# Swaps in a minibinder against the exocyst complex component 8 PH domain

One strand tyrosine stood out on the target, the PH domain of human exocyst complex component 8: its backbone paired with a strand of the 88-residue starting minibinder, and it also met the binder's third helix. All structures and outcomes here came from computation, and none from experiment.

Target: YLVYNGDLVEYDADHMAQLQRVHGFLMNDCLLVATWLPQRRGMYRYNALYSLDGLAVVNVKDNPPMKDMFKLLMFPESRIFQAENAKIKREWLEVLEDTKR

Starting binder: QPREIFISERIIEAFADFLAEQRGKELSEEELRRELDEFAERARRMVREDPDFSLEDFDLFFNKNKEVFLNILLINALAARLARRLRQ

Here is the predicted structure of the unmutated complex.
Amino acid sequence: YLVYNGDLVEYDADHMAQLQRVHGFLMNDCLLVATWLPQRRGMYRYNALYSLDGLAVVNVKDNPPMKDMFKLLMFPESRIFQAENAKIKREWLEVLEDTKR
Amino acid sequence: QPREIFISERIIEAFADFLAEQRGKELSEEELRRELDEFAERARRMVREDPDFSLEDFDLFFNKNKEVFLNILLINALAARLARRLRQ
């Protein structure tokens, strides 16, 4: 079932720039990443799907103005996401680790 | 340029429910492939019922990820088998 979902902003660490706004759908065994369709509520543009079994979650230490971030590793890929605030970042980290076990 | 795939929240939720339904079952790979195909048919019926959704997009999404879905189901079936054996 759907465990948690929320908006995130993806970040390009190499260029220190925002890439895109995404929505994460966390399920029991996988994470689906999609982007909004502003004119079609309830519809998303598929981006990626990751099995939690092979996914690592890494805290990214705050270095203002770069704060509230975490990294997802699905070797050899890595993606960095910024949450809306520190509370939402903490929720993502907790729920991802709890769901992975 | 890769084709964009659009999916509904309703289909995402149905898939999440399907994954949860499969947890704890000790199914063979052949049985899991049948369950996955049956889910796909149920999802296609949901897509046909809503003019906002595309069967082509669902099929691309499903086919792109079907090996990942099967691997998830196989790991869950193995875990269920091991959990049963440890209780014996």

Each round made swaps in the binder and compared the result with the reference, the best design so far.

## Round 1: isoleucine 5 to methionine

Methionine underperformed the starting design in silico. Like isoleucine, it made a backbone hydrogen bond with target Tyr46 and rested against it. Isoleucine's beta-branched shape may have suited this strand better.

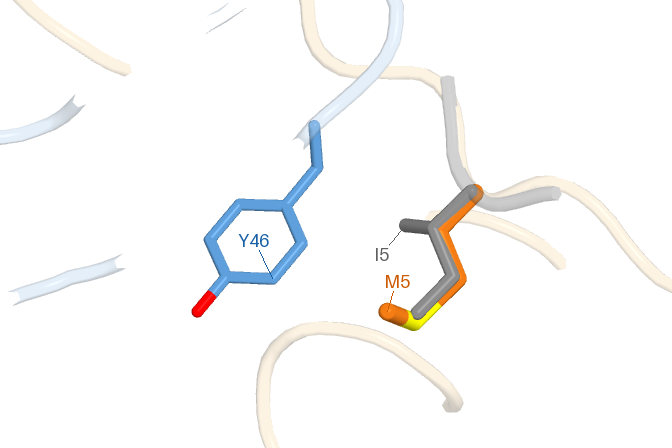
Isoleucine 5 to methionine beside target Tyr46, with the old side chain gray, the new one orange and target residues blue. Each close-up shows one of several predicted models, with close polar atoms joined by dashes; the description keeps to bonds found in a majority of the models.

## Round 2: glutamate 9 to lysine

This charge reversal tied with the reference and was not kept. The first-helix residue retained its backbone bond to target Gly42, which needs no particular side chain, while its packing shifted to target Phe25.

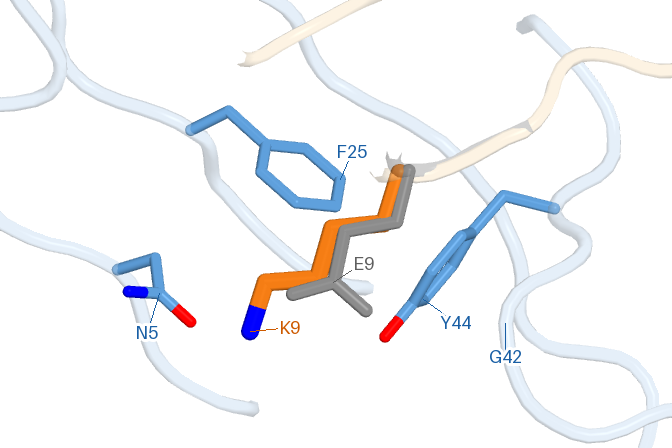
Glutamate 9 to lysine near target Phe25 and Gly42.

## Round 3: isoleucine 72 to histidine, asparagine 76 to lysine

The pair underperformed severely in silico. On the third helix, His72 added hydrogen bonds to target Ser51 and Asp53, and Lys76 replaced a hydrogen bond to target Asp29 with salt bridges to both aspartates. Binder Arg23 lost its Asp29 bridge. Burying polar groups may have cost more than the new bonds returned.

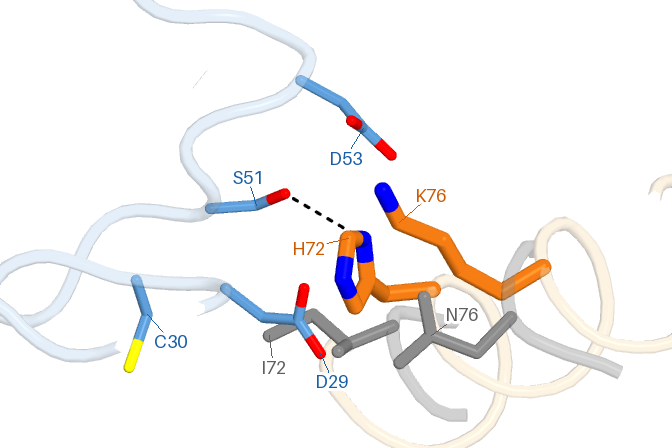
Isoleucine 72 to histidine and asparagine 76 to lysine, with target Asp29, Ser51 and Asp53.

## Round 4: isoleucine 12 to phenylalanine, phenylalanine 53 to tryptophan

In silico, these swaps underperformed by a wide margin. Binder Phe12 reached target Met27 as well as Phe25 and Leu32, and loop residue Trp53 stayed on target Met43. Binder Phe61 lost Leu32, suggesting crowding, though neither swap was isolated here.

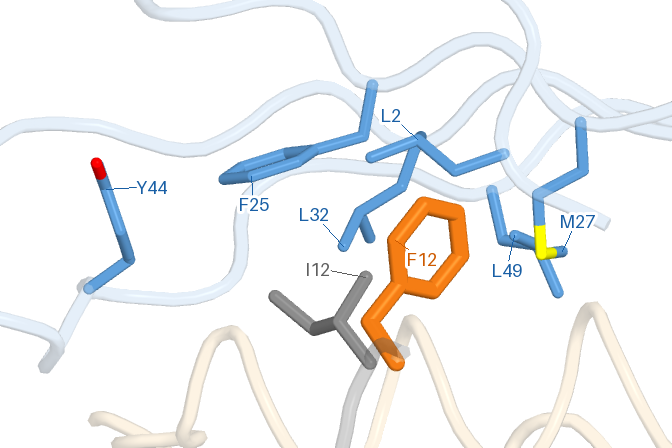
Isoleucine 12 to phenylalanine among target Phe25, Met27 and Leu32.

## Round 5: arginine 23 to glutamate, isoleucine 72 to valine

The combination underperformed in silico. Binder loop residue 23 gave up target Asn28 and the Asp29 salt bridge, only grazing Tyr1. Val72 preserved isoleucine's contacts with target Asp29 and Ser51.

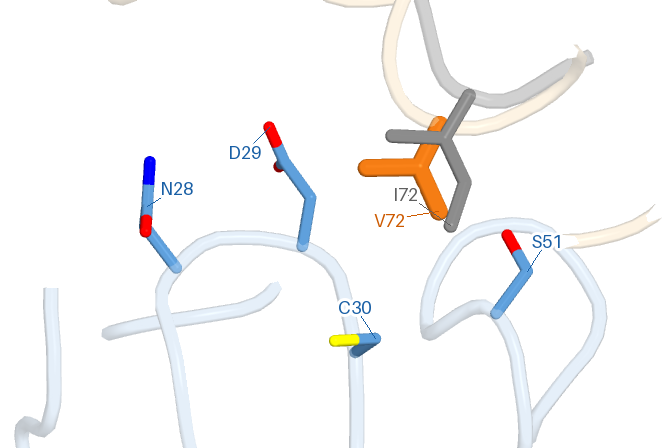
Isoleucine 72 to valine beside target Asp29 and Ser51.

## Round 6: glutamate 4 to tryptophan, lysine 64 to isoleucine

These swaps came out level with the reference and were dropped. Trp4 lay against target Arg45 as glutamate had, while Ile64 lost lysine's steady contact with target Tyr46. Opposing effects could have cancelled.

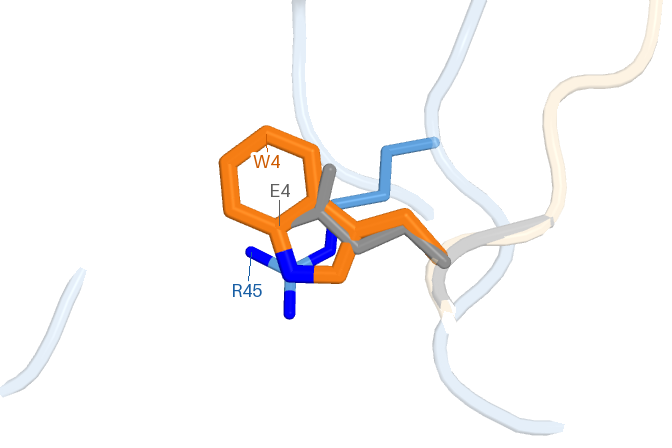
Glutamate 4 to tryptophan beside target Arg45.

## Round 7: arginine 23 to glutamate

Alone, this swap also underperformed in silico. The salt bridge to target Asp29 vanished, and contact with Asn28 became marginal. An acid near that aspartate probably exchanged attraction for repulsion.

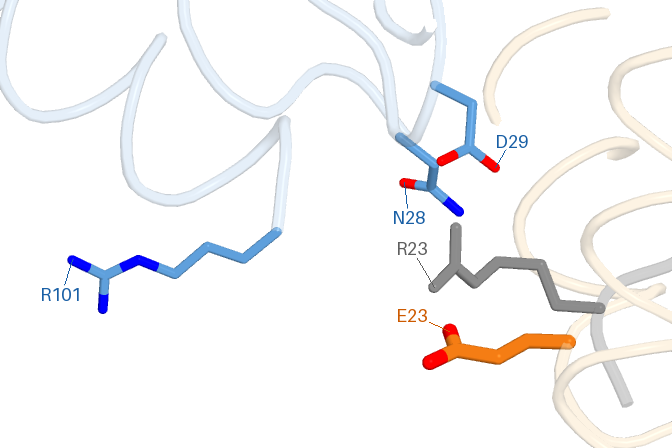
Arginine 23 to glutamate near target Asn28 and Asp29.

## Round 8: alanine 20 to arginine, valine 68 to leucine

Together these outperformed the starting design in silico and became the reference. Arg20 kept alanine's contact with target Tyr1, and third-helix Leu68 covered target Ser51 as well as Leu49. Along the first helix, Glu13 gained target Leu2 and Asp17 bonded to the Tyr1 backbone, while Ala16 lost its bond there. Longer side chains may have filled the interface better, but neither earned separate credit.

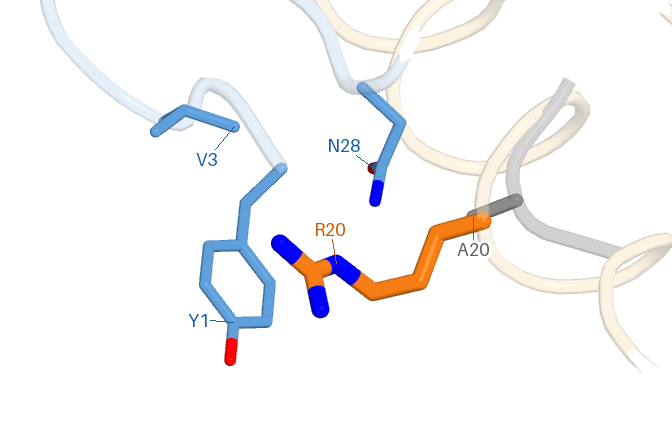
Alanine 20 to arginine near target Tyr1, Val3 and Asn28.

## Round 9: asparagine 76 to histidine

Histidine underperformed the new reference in silico. It maintained the hydrogen bond to target Asp29 and added packing there, so the contacts did not explain the decline.

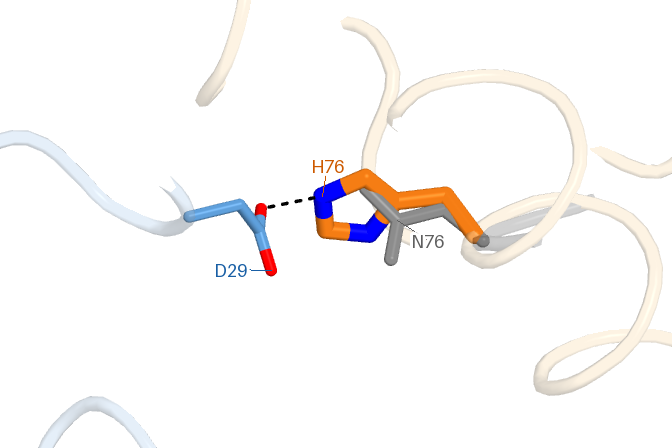
Asparagine 76 to histidine beside target Asp29.

## Round 10: glutamate 9 to arginine

Arginine roughly matched the reference and was set aside. It held the backbone bond to target Gly42 and added an Asn5 hydrogen bond and Phe25 contact, without predicted benefit.

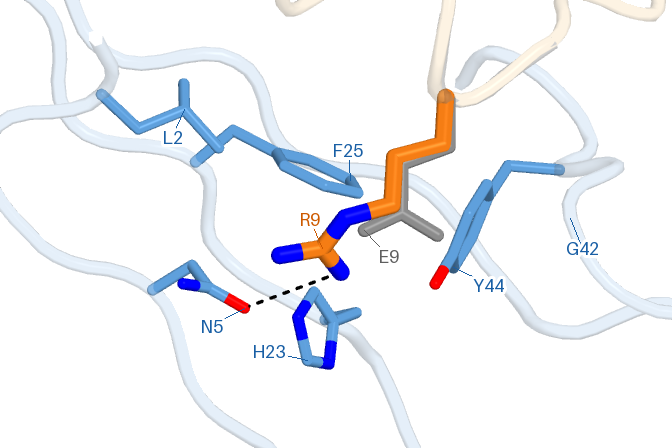
Glutamate 9 to arginine near target Asn5, Phe25 and Gly42.

## Round 11: isoleucine 12 to phenylalanine

This single swap underperformed drastically in silico. Isoleucine had nestled against target Phe25 and Leu32, whereas the variant could not be placed reliably on the target. The ring was probably too bulky, consistent with round 4.

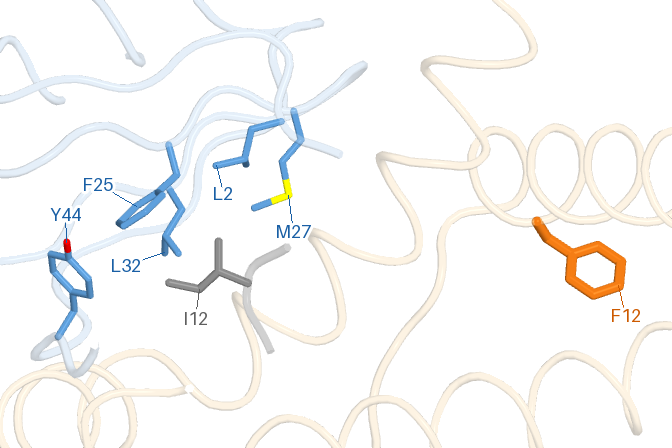
Isoleucine 12 to phenylalanine, laid onto the earlier design's pose, with target Phe25, Met27 and Leu32.

## Round 12: aspartate 17 to phenylalanine

The swap made little difference and was not retained. Phenylalanine still leaned on target Tyr1 but could not hydrogen-bond to its backbone, and binder Glu4 lost a salt bridge to target Arg45. Neither bond appeared essential.

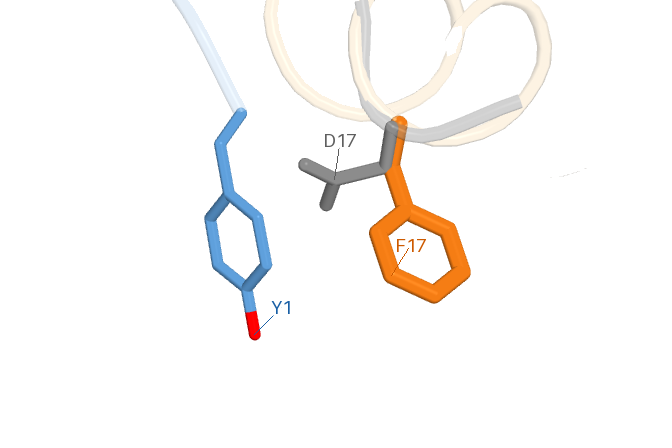
Aspartate 17 to phenylalanine beside target Tyr1.

## Round 13: isoleucine 5 to valine

Valine underperformed in silico. Backbone pairing and packing with target Tyr46 both persisted. Since valine is also beta-branched, branching alone seemed insufficient, and isoleucine's extra carbon may have improved the fit.

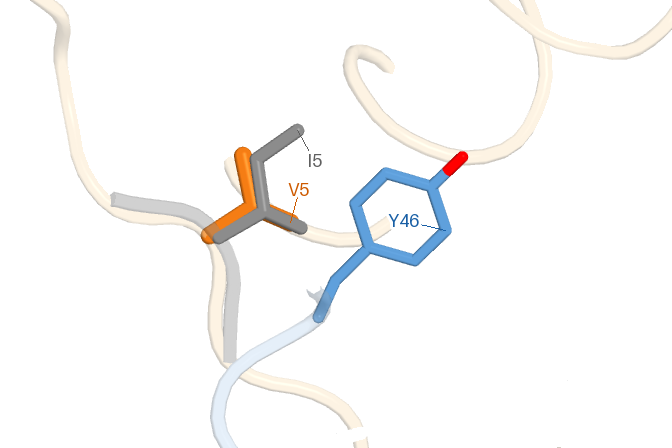
Isoleucine 5 to valine beside target Tyr46.

## Round 14: glutamate 9 to arginine, aspartate 52 to glutamate

The pair performed on a par with the reference, which stayed. Arg9 again reached target Asn5 and Phe25, now also Tyr44. Binder Glu52 preserved the backbone hydrogen bond to target Arg40.

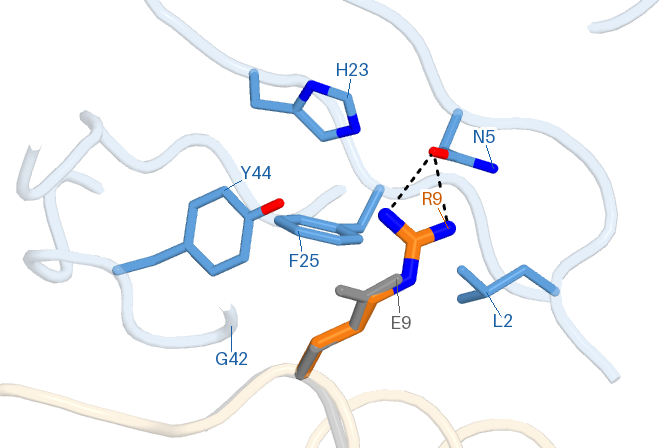
Glutamate 9 to arginine with target Asn5, Phe25 and Tyr44.

## Round 15: isoleucine 5 to methionine

On the updated reference, methionine again underperformed in silico. Its contacts with target Tyr46 matched isoleucine's, leaving shape and flexibility as plausible but unproven causes.

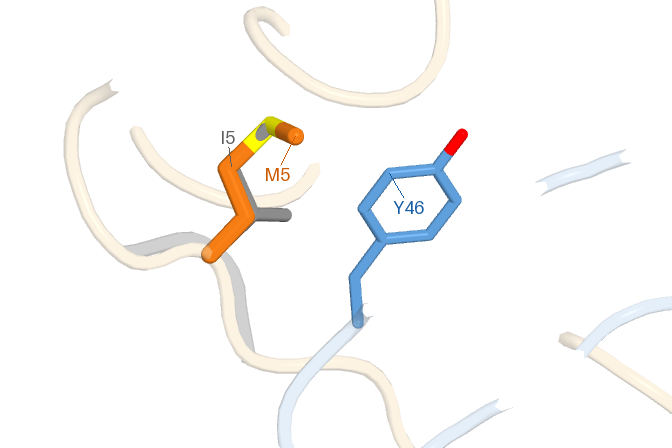
Isoleucine 5 to methionine against target Tyr46.

## Round 16: phenylalanine 6 to tyrosine, glutamate 9 to arginine

The result was essentially unchanged, and neither swap was kept. On the binder strand, Tyr6 retained target Leu37 and Arg45 and added Met43, while Arg9 repeated its round 10 contacts. Either ring seemed acceptable at position 6.

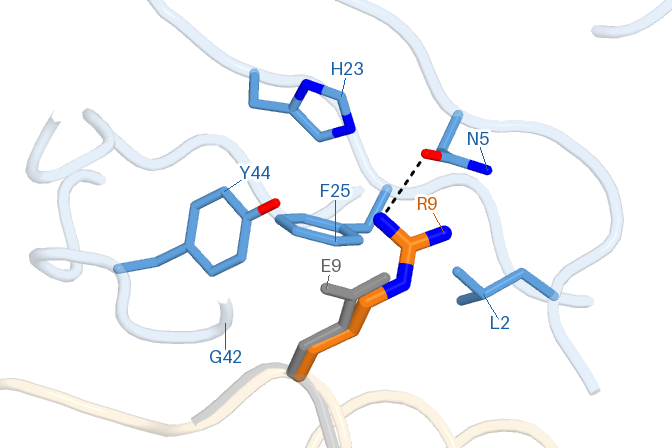
Glutamate 9 to arginine alongside target Asn5, Phe25 and Gly42.

## Round 17: asparagine 65 to leucine

Leucine underperformed heavily in silico. It touched target Leu49 as asparagine had, but binder Phe69 lost Leu49 and binder Arg23 lost target Asn28 and Asp29. The bulkier, nonpolar residue may have altered how the helices sat.

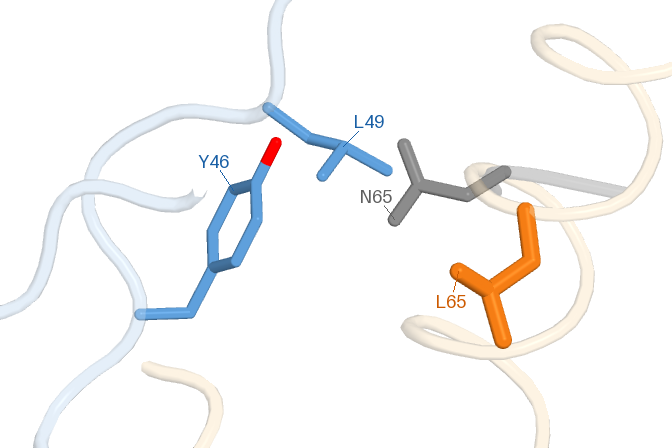
Asparagine 65 to leucine near target Tyr46 and Leu49.

## Round 18: lysine 64 to phenylalanine

Phenylalanine outperformed the reference in silico and was carried forward. Both residues lay against target Tyr46, but an aromatic ring probably complemented the tyrosine better than flexible lysine or the shorter isoleucine of round 6. Binder Asn65 also gained packing with Tyr46, while Asn76 lost its bond to target Asp29.

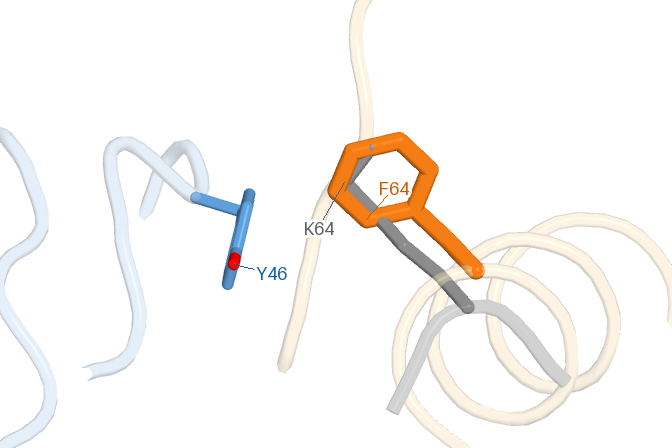
Lysine 64 to phenylalanine beside target Tyr46.

## Round 19: aspartate 52 to glutamate

The longer acid underperformed the latest reference in silico. Its backbone bond to target Arg40 survived, but binder Arg20 lost a bond to target Tyr1, and Asn65 its Tyr46 packing. Given the tie in round 14, the cost may have depended on the surrounding sequence.

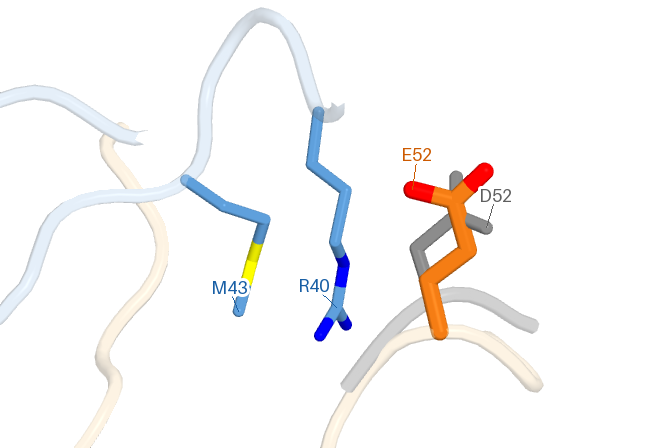
Aspartate 52 to glutamate near target Arg40 and Met43.

## The final design

The best design came from round 18 and outperformed the start in silico, with a confidently predicted interface. It carried alanine 20 to arginine, lysine 64 to phenylalanine and valine 68 to leucine.

Final binder: QPREIFISERIIEAFADFLREQRGKELSEEELRRELDEFAERARRMVREDPDFSLEDFDLFFNFNKELFLNILLINALAARLARRLRQ

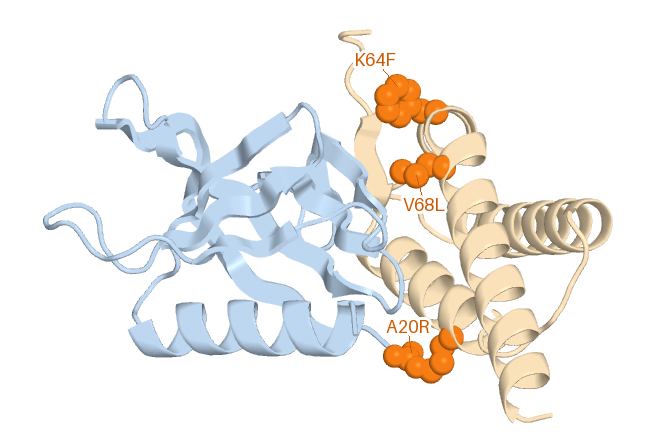
The whole final complex, with the target pale blue, the binder pale orange and side chains that differ from the start as orange spheres.

## What the target wanted

The predictions favored a binder strand paired with target Tyr44 and Tyr46, carrying isoleucine at position 5 and an aromatic ring at 6. Binder Phe61, Phe64 and the small, polar Asn65 surrounded Tyr46. The target's hydrophobic patch of Phe25, Met27 and Leu32 suited isoleucine at 12, while binder Leu68, Phe69 and Ile72 covered target Leu49 and Ser51. Arg20 and Leu68 were supported only as a pair. Arginine was preferred to glutamate at 23, although its salt bridge was absent from the final model.

The predictions most strongly disfavored phenylalanine at 12, leucine at 65, and histidine at 72 combined with lysine at 76. They also argued against methionine or valine at 5, histidine at 76 and, in the final design, glutamate at 52. Positions 9 and 17 tolerated the swaps tried. Overall, the fit of a side chain appeared to matter more for predicted binding than extra polar contacts.